# A minibinder against the molybdopterin synthase catalytic subunit

The binder covered a surface of the eukaryotic molybdopterin synthase catalytic subunit where two helices met neighboring strands and loops. Tyrosine, methionine, proline and tryptophan side chains lay there, bordered by lysines and glutamates.

Target sequence: MEQEQQTQNYIKITAEPLDLLAINRLVQRDTAGAIVNFIGTTRDSFEGKQVESLEYEAYVPMAEKEMLKLCQHARSQWDLQGIAIFHRIELVPVGEASVIISVSSAHRADALQACTNLIDRLKETVPIWKKERYSDGTCSWKQNCPGCTKHKQQQ

Starting binder, 72 residues: SQSEEELTEFDYKQFRKLIKTKNELRRGEISLEEAIERFENILKIIDENPEERTEQTLEQARKVLFILKSLQ

All structures and binding effects here came from computational prediction, with nothing measured. Each trial was compared with the template, meaning the best design up to that point. Edits name binder residues, and the partners those residues touched belong to the target.

## Around target Y59 and W129

Trial 1 made Q60D+V64T in helix 3, where Q60 had rested against Y59 and V64 against W129. The calculations indicated that the pair disfavored complex formation, and no reliable placement emerged. Shortening one side chain and making the other polar may have weakened contact with both rings, though the effects could not be separated.

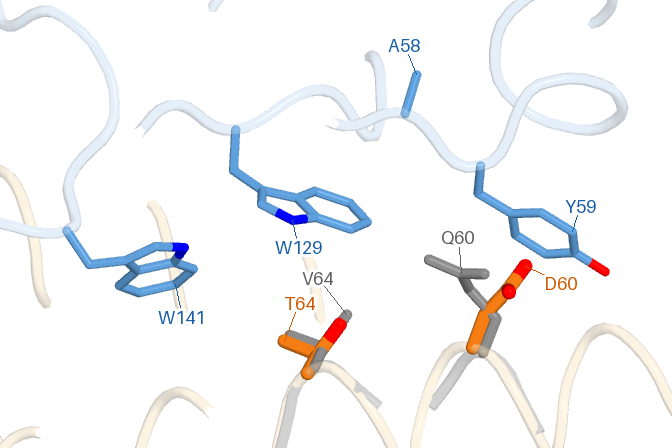
Q60D+V64T overlaid on the template's pose near Y59 and W129, with old side chains gray, new ones orange and target residues blue. The close-ups each come from a single predicted structure, whose polar contacts are dashed; the discussion ignores those that don't recur across predictions.

Trial 2 introduced I19V+I67M. I19 in helix 1 had touched T125, P127 and W129, while I67 in helix 3 had grazed E57 and W129. The predicted result was no net effect on binding, and neither edit was kept. V19 retained T125 and P127, and M67 only brushed E57. Both lost W129, so those particular contacts seemed dispensable in this template.

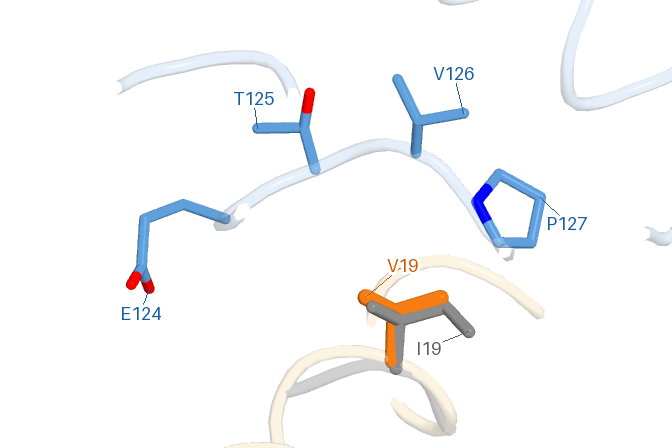
I19V beside target E124, T125, V126 and P127, with the old binder overlaid on the new pose.

Trial 3 combined L7F+Q56N. L7, in the N-terminal loop, had sat against Y59, P61 and M62, and Q56 in helix 3 against Y59. The complex was predicted to form more readily, and this became the template.

F7 kept the leucine's partners and added K65, while N56 only skimmed Y59. The binder resettled, bringing Y12 against K69 and I19 against V126. It gave up the links from N23, R26 and R27 to target E124, a backbone hydrogen bond for the asparagine and salt bridges for the arginines. Broader nonpolar contact plausibly outweighed those losses, but neither edit was tested alone.

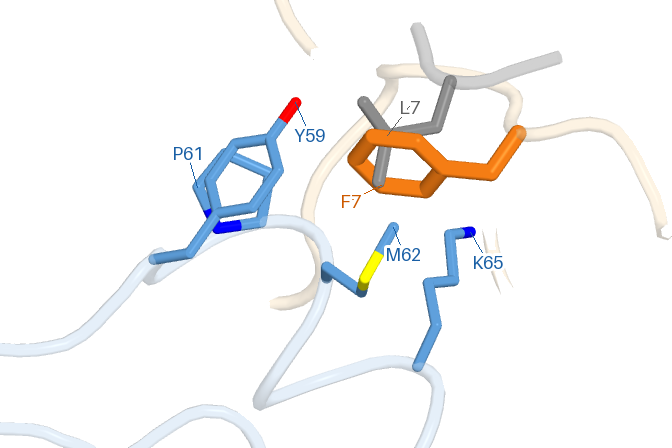
L7F among target Y59, P61, M62 and K65.

## Helix 1 aromatics and the rim near Y59

Trial 4 tested F15Y in helix 1, where the phenylalanine had nestled against Y59, M62 and W129. The computed verdict was strongly destabilizing for binding, with no dependable bound structure. Tyrosine adds only a hydroxyl, which suggested that this greasy spot lacked either room or a hydrogen-bond partner for it.

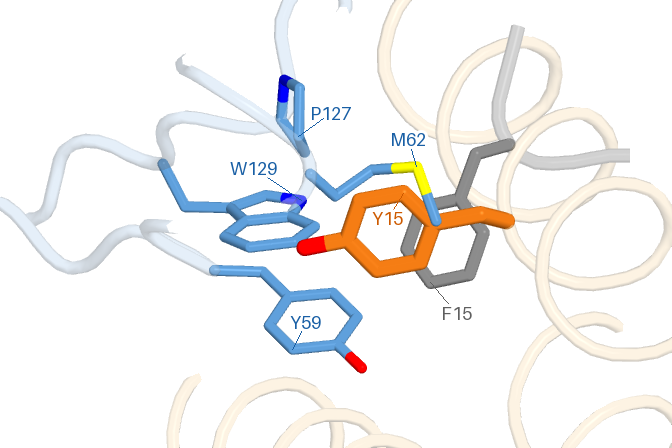
F15Y near target Y59, M62, P127 and W129.

Trial 5 made Y12F, also in helix 1, where the tyrosine had lain across M62, K65, E66 and K69. The predicted interaction was about as strong as the template's, and Y12 stayed. F12 held the same partners, and a shift in position let binder E5 hydrogen-bond to Y59. The ring apparently mattered more than the hydroxyl, probably by covering methionine and the carbon stretches of the charged side chains.

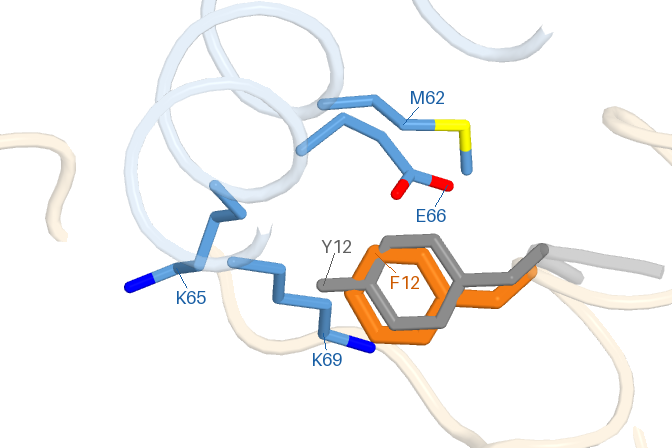
Y12F against target M62, K65, E66 and K69.

Trial 6 paired E5L+Q60M. E5, in the N-terminal loop, had touched P61, and Q60 had touched Y59. The calculations indicated that the pair heavily disfavored the complex, which could not be modelled convincingly. Both edits swapped polar groups for nonpolar ones, perhaps at spots still open to water, but the responsible edit remained unknown.

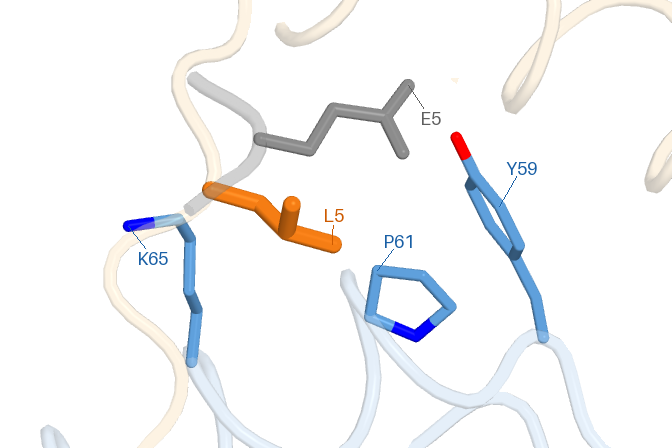
E5L near target Y59, P61 and K65.

Trial 7 changed the binder by N56E, at a residue that had made only glancing contact with Y59. Severe impairment of binding was predicted, and the binder's placement became uncertain. The old contact did not explain so large an effect. Since the similarly sized glutamine had been accommodated at the start, negative charge was a likelier culprit than length.

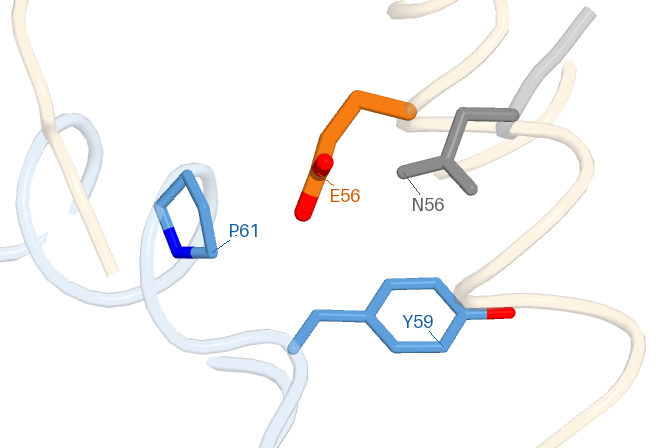
N56E near target Y59 and P61.

Trial 8 brought in S3D+F15D. S3, in the N-terminal loop, had no lasting partner, whereas F15 had met Y59, M62 and W129. The complex was predicted to form far less readily, and no trustworthy arrangement was found. Replacing a sheltered ring with a carboxylate should cost both packing and hydration, making F15D the likelier cause, although S3D was not ruled out.

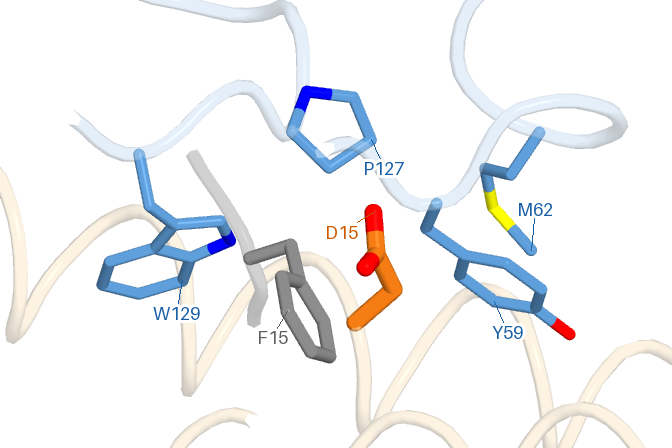
F15D near target Y59, M62, P127 and W129.

## From the tryptophans to the N-terminal loop

Trial 9 made K22M+Q60E. K22 in helix 1 had leaned on W129 and W141, and Q60 on Y59. The computed verdict was stabilizing for binding, and both edits entered the template.

The binder repositioned, but M22 and E60 kept the same partners, so the contacts alone did not explain the gain. Methionine offers lysine's reach without a charge, which may have suited the tryptophans. Glutamate preserved glutamine's length and polarity, unlike the aspartate or methionine tried earlier. Either edit could have contributed.

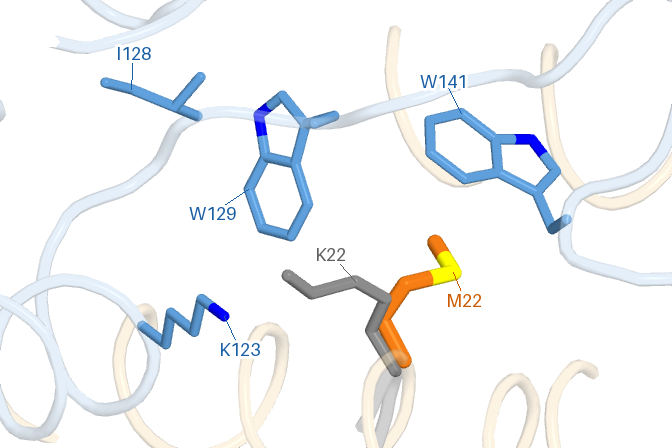
K22M beside target K123, I128, W129 and W141.

Trial 10 introduced F7P+E60Q. F7 had covered Y59, P61, M62 and K65, and E60 had met Y59. Relative to the template, the predicted interaction was much weaker.

P7 reached only P61 and M62, while Q60 stayed on Y59. As the binder moved, F15 gained P127, N56 settled against Y59 and N23 hydrogen-bonded to the E124 backbone. However, the salt bridge from binder E9 to K69 disappeared, as did R16's contact with T125 and I19's with E124. Glutamine had served in earlier templates, so suspicion fell mainly on the small, rigid proline.

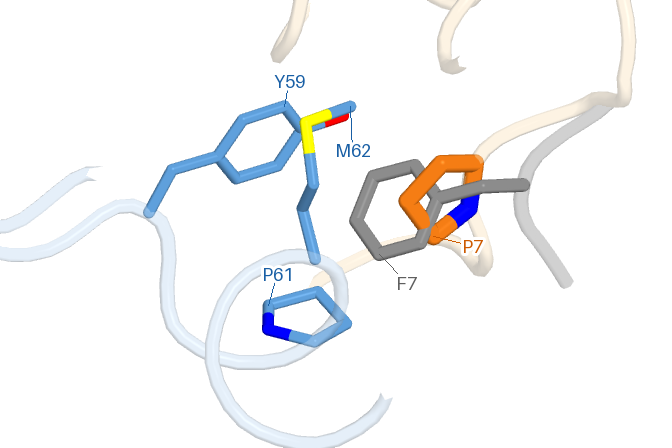
F7P near target Y59, P61 and M62, with the old binder overlaid on the new pose.

## Along helix 1

Trial 11 tested F15Y on the template carrying M22 and E60, with F15 still against Y59, M62 and W129. The calculations indicated that it strongly disfavored complex formation, leaving no credible binding geometry. The intervening edits had apparently made the hydroxyl no easier to accommodate.

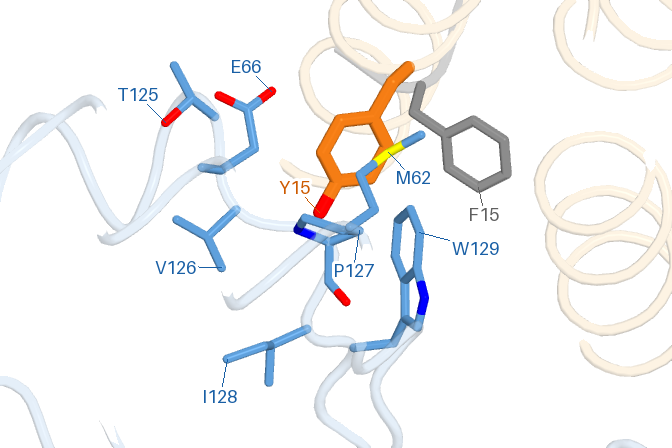
F15Y overlaid on the template's pose near target M62, P127 and W129.

Trial 12 changed the binder by Y12H, replacing the ring that spanned M62, K65, E66 and K69. A large impairment of binding was predicted, and the complex could not be placed reliably. Histidine is aromatic but smaller and more polar than tyrosine or phenylalanine, so it probably covered this patch poorly.

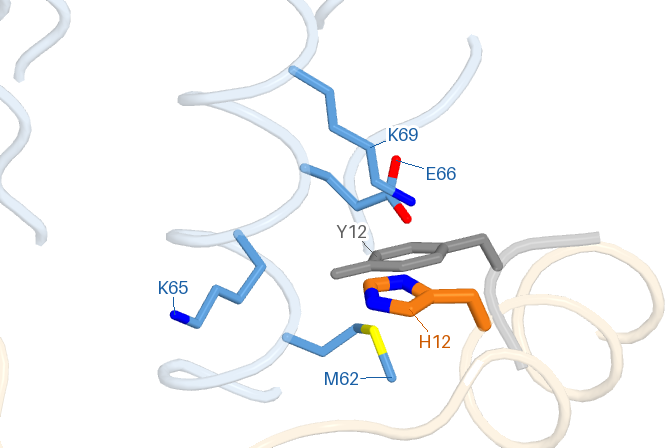
Y12H near target M62, K65, E66 and K69.

Trial 13 combined L18V+E59Q. L18 in helix 1 had just reached W129, and binder E59 in helix 3 had no regular partner. The complex was predicted to form less readily. Neither new residue held on to the target. The binder shifted so that its T57 formed hydrogen bonds with Y59, while I19 left E124. Valine's poorer fit in helices might have contributed, but the contacts gave no clear cause.

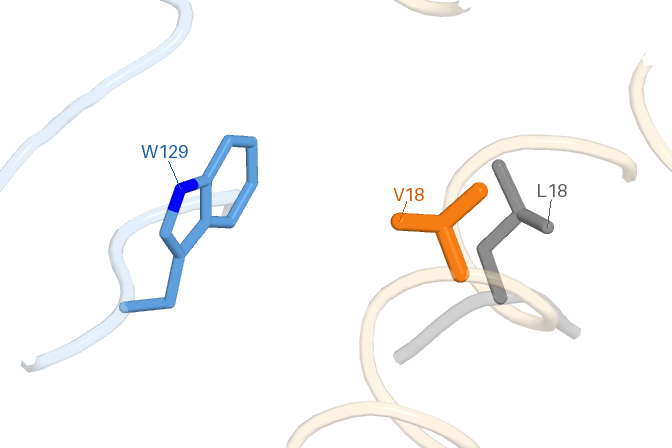
L18V near target W129.

Trial 14 made L25M in helix 1, where the leucine had lightly brushed W141 and Q143. The computed verdict was stabilizing for binding, and M25 joined the template. The methionine itself made no persistent target contact. Instead the binder adjusted, with R26 gaining a salt bridge to E132 and F15 losing W129. The benefit was therefore probably indirect, arising from how the helix was seated.

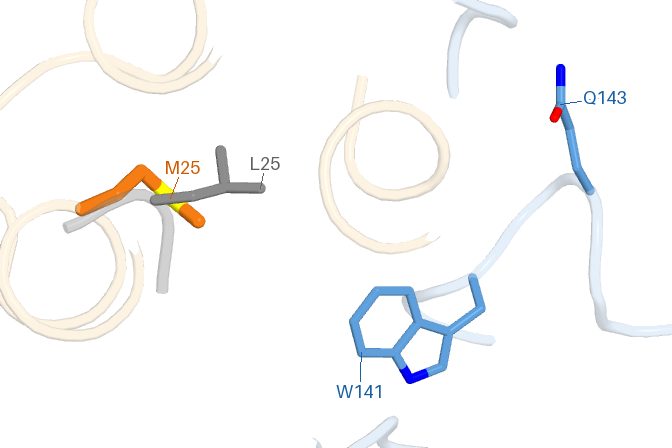
L25M near target W141 and Q143.

Trial 15 applied F15Y to this template, in which F15 touched only Y59 and M62. The predicted interaction was far weaker, with no well-defined complex. Even without the W129 contact, the site seemed to have no place for a hydroxyl.

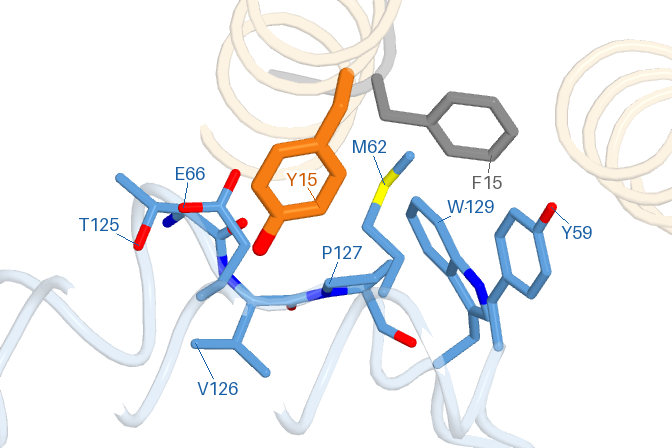
F15Y overlaid on the template's pose near target Y59, M62, P127 and W129.

Trial 16 tested R16E in helix 1. The arginine had formed a salt bridge with E66 and rested against T125. The calculations indicated that the edit sharply disfavored the complex, and no reliable docking resulted. Reversing the charge would remove the bridge and set a carboxylate opposite E66, a likely source of repulsion.

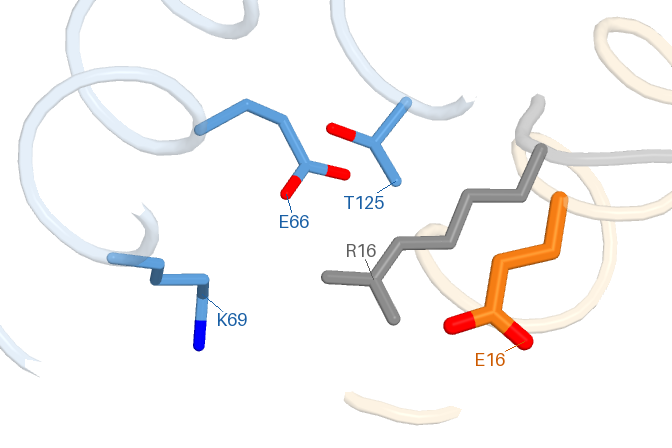
R16E overlaid on the template's pose near target E66, K69 and T125.

## Binder loops and the helix 1 face

Trial 17 changed the binder by E55K, in the loop before helix 3, where the glutamate had no consistent target partner. No net effect on binding was predicted, and the edit was not kept. K55 also stayed clear of the target, which probably explained why this charge reversal was tolerated.

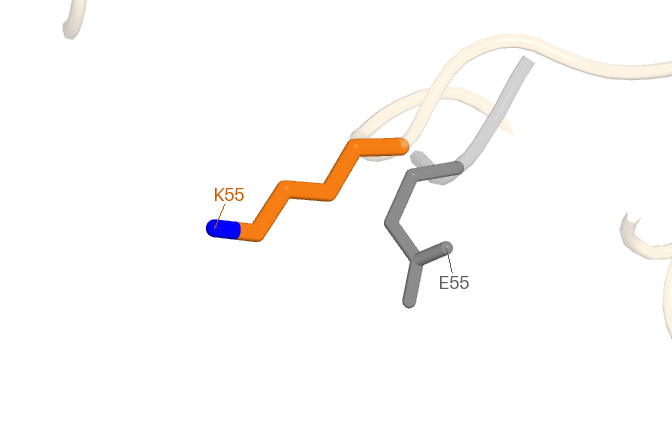
E55K, with no target residue close enough to be drawn.

Trial 18 made Y12Q, removing the ring from M62, K65, E66 and K69. The complex was predicted to form much less readily, and its geometry was left unresolved. Together with the phenylalanine and histidine results, this suggested a need for a broad, largely nonpolar ring.

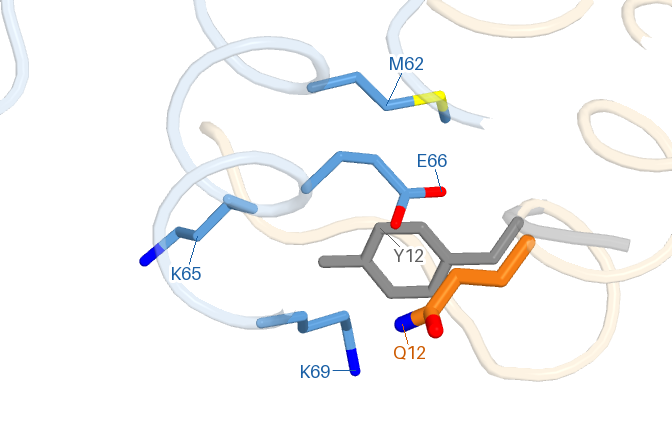
Y12Q overlaid on the template's pose near target M62, K65, E66 and K69.

Trial 19 paired E4S+F15Y. E4, in the N-terminal loop, had no stable hold on the target, and F15 had lain against Y59 and M62. The computed verdict was heavily destabilizing for binding, with no convincing bound arrangement. F15Y alone had done the same on this template, so it was enough to account for the result.

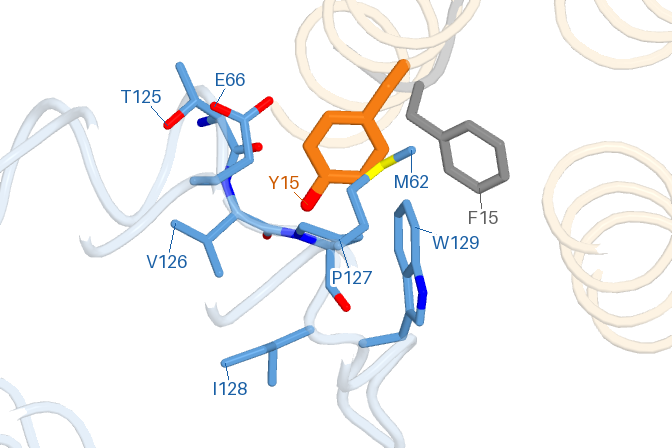
E4S+F15Y shown at F15Y, overlaid on the template's pose near target M62, P127 and W129.

## What this target wants from a binder

The best design was the template from trial 14, carrying L7F+K22M+L25M+Q56N+Q60E. Its interface was modelled with confidence, and its predicted binding was far better than the starting design's.

Final binder: SQSEEEFTEFDYKQFRKLIKTMNEMRRGEISLEEAIERFENILKIIDENPEERTENTLEEARKVLFILKSLQ

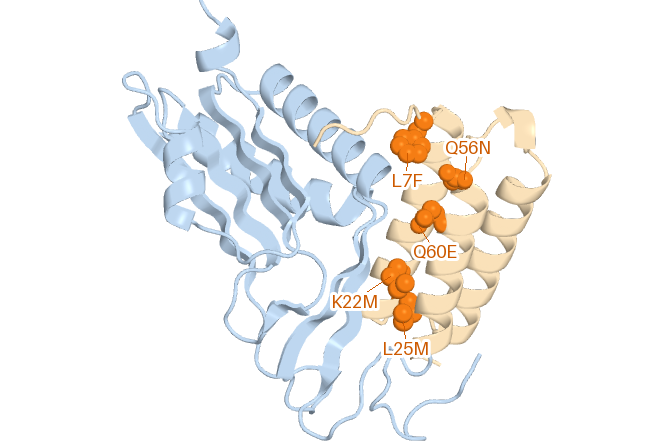
The whole final complex, with the target pale blue, the binder pale orange and side chains that differ from the start as orange spheres.

The predictions favored large, mostly nonpolar side chains around target Y59 and M62. That meant phenylalanine at binder position 15, tyrosine or phenylalanine at 12, and probably phenylalanine at 7, although it arrived together with N56. They also favored a positive charge at 16, facing target E66.

Further along, binder I19 covered target E124 through P127 and W129, though valine was tolerated in a paired edit. Binder M22, V64, I67 and L71 supplied nonpolar contact with the target's tryptophans. Methionine was favored at 25, apparently indirectly, and M22 and E60 were supported only as a pair. Salt bridges from binder E9 to K69 and R26 to E132 were present but never tested directly.

The predictions argued against a hydroxyl or charge at binder position 15, smaller polar residues at 12, glutamate at 16 or 56 and, less certainly, proline at 7.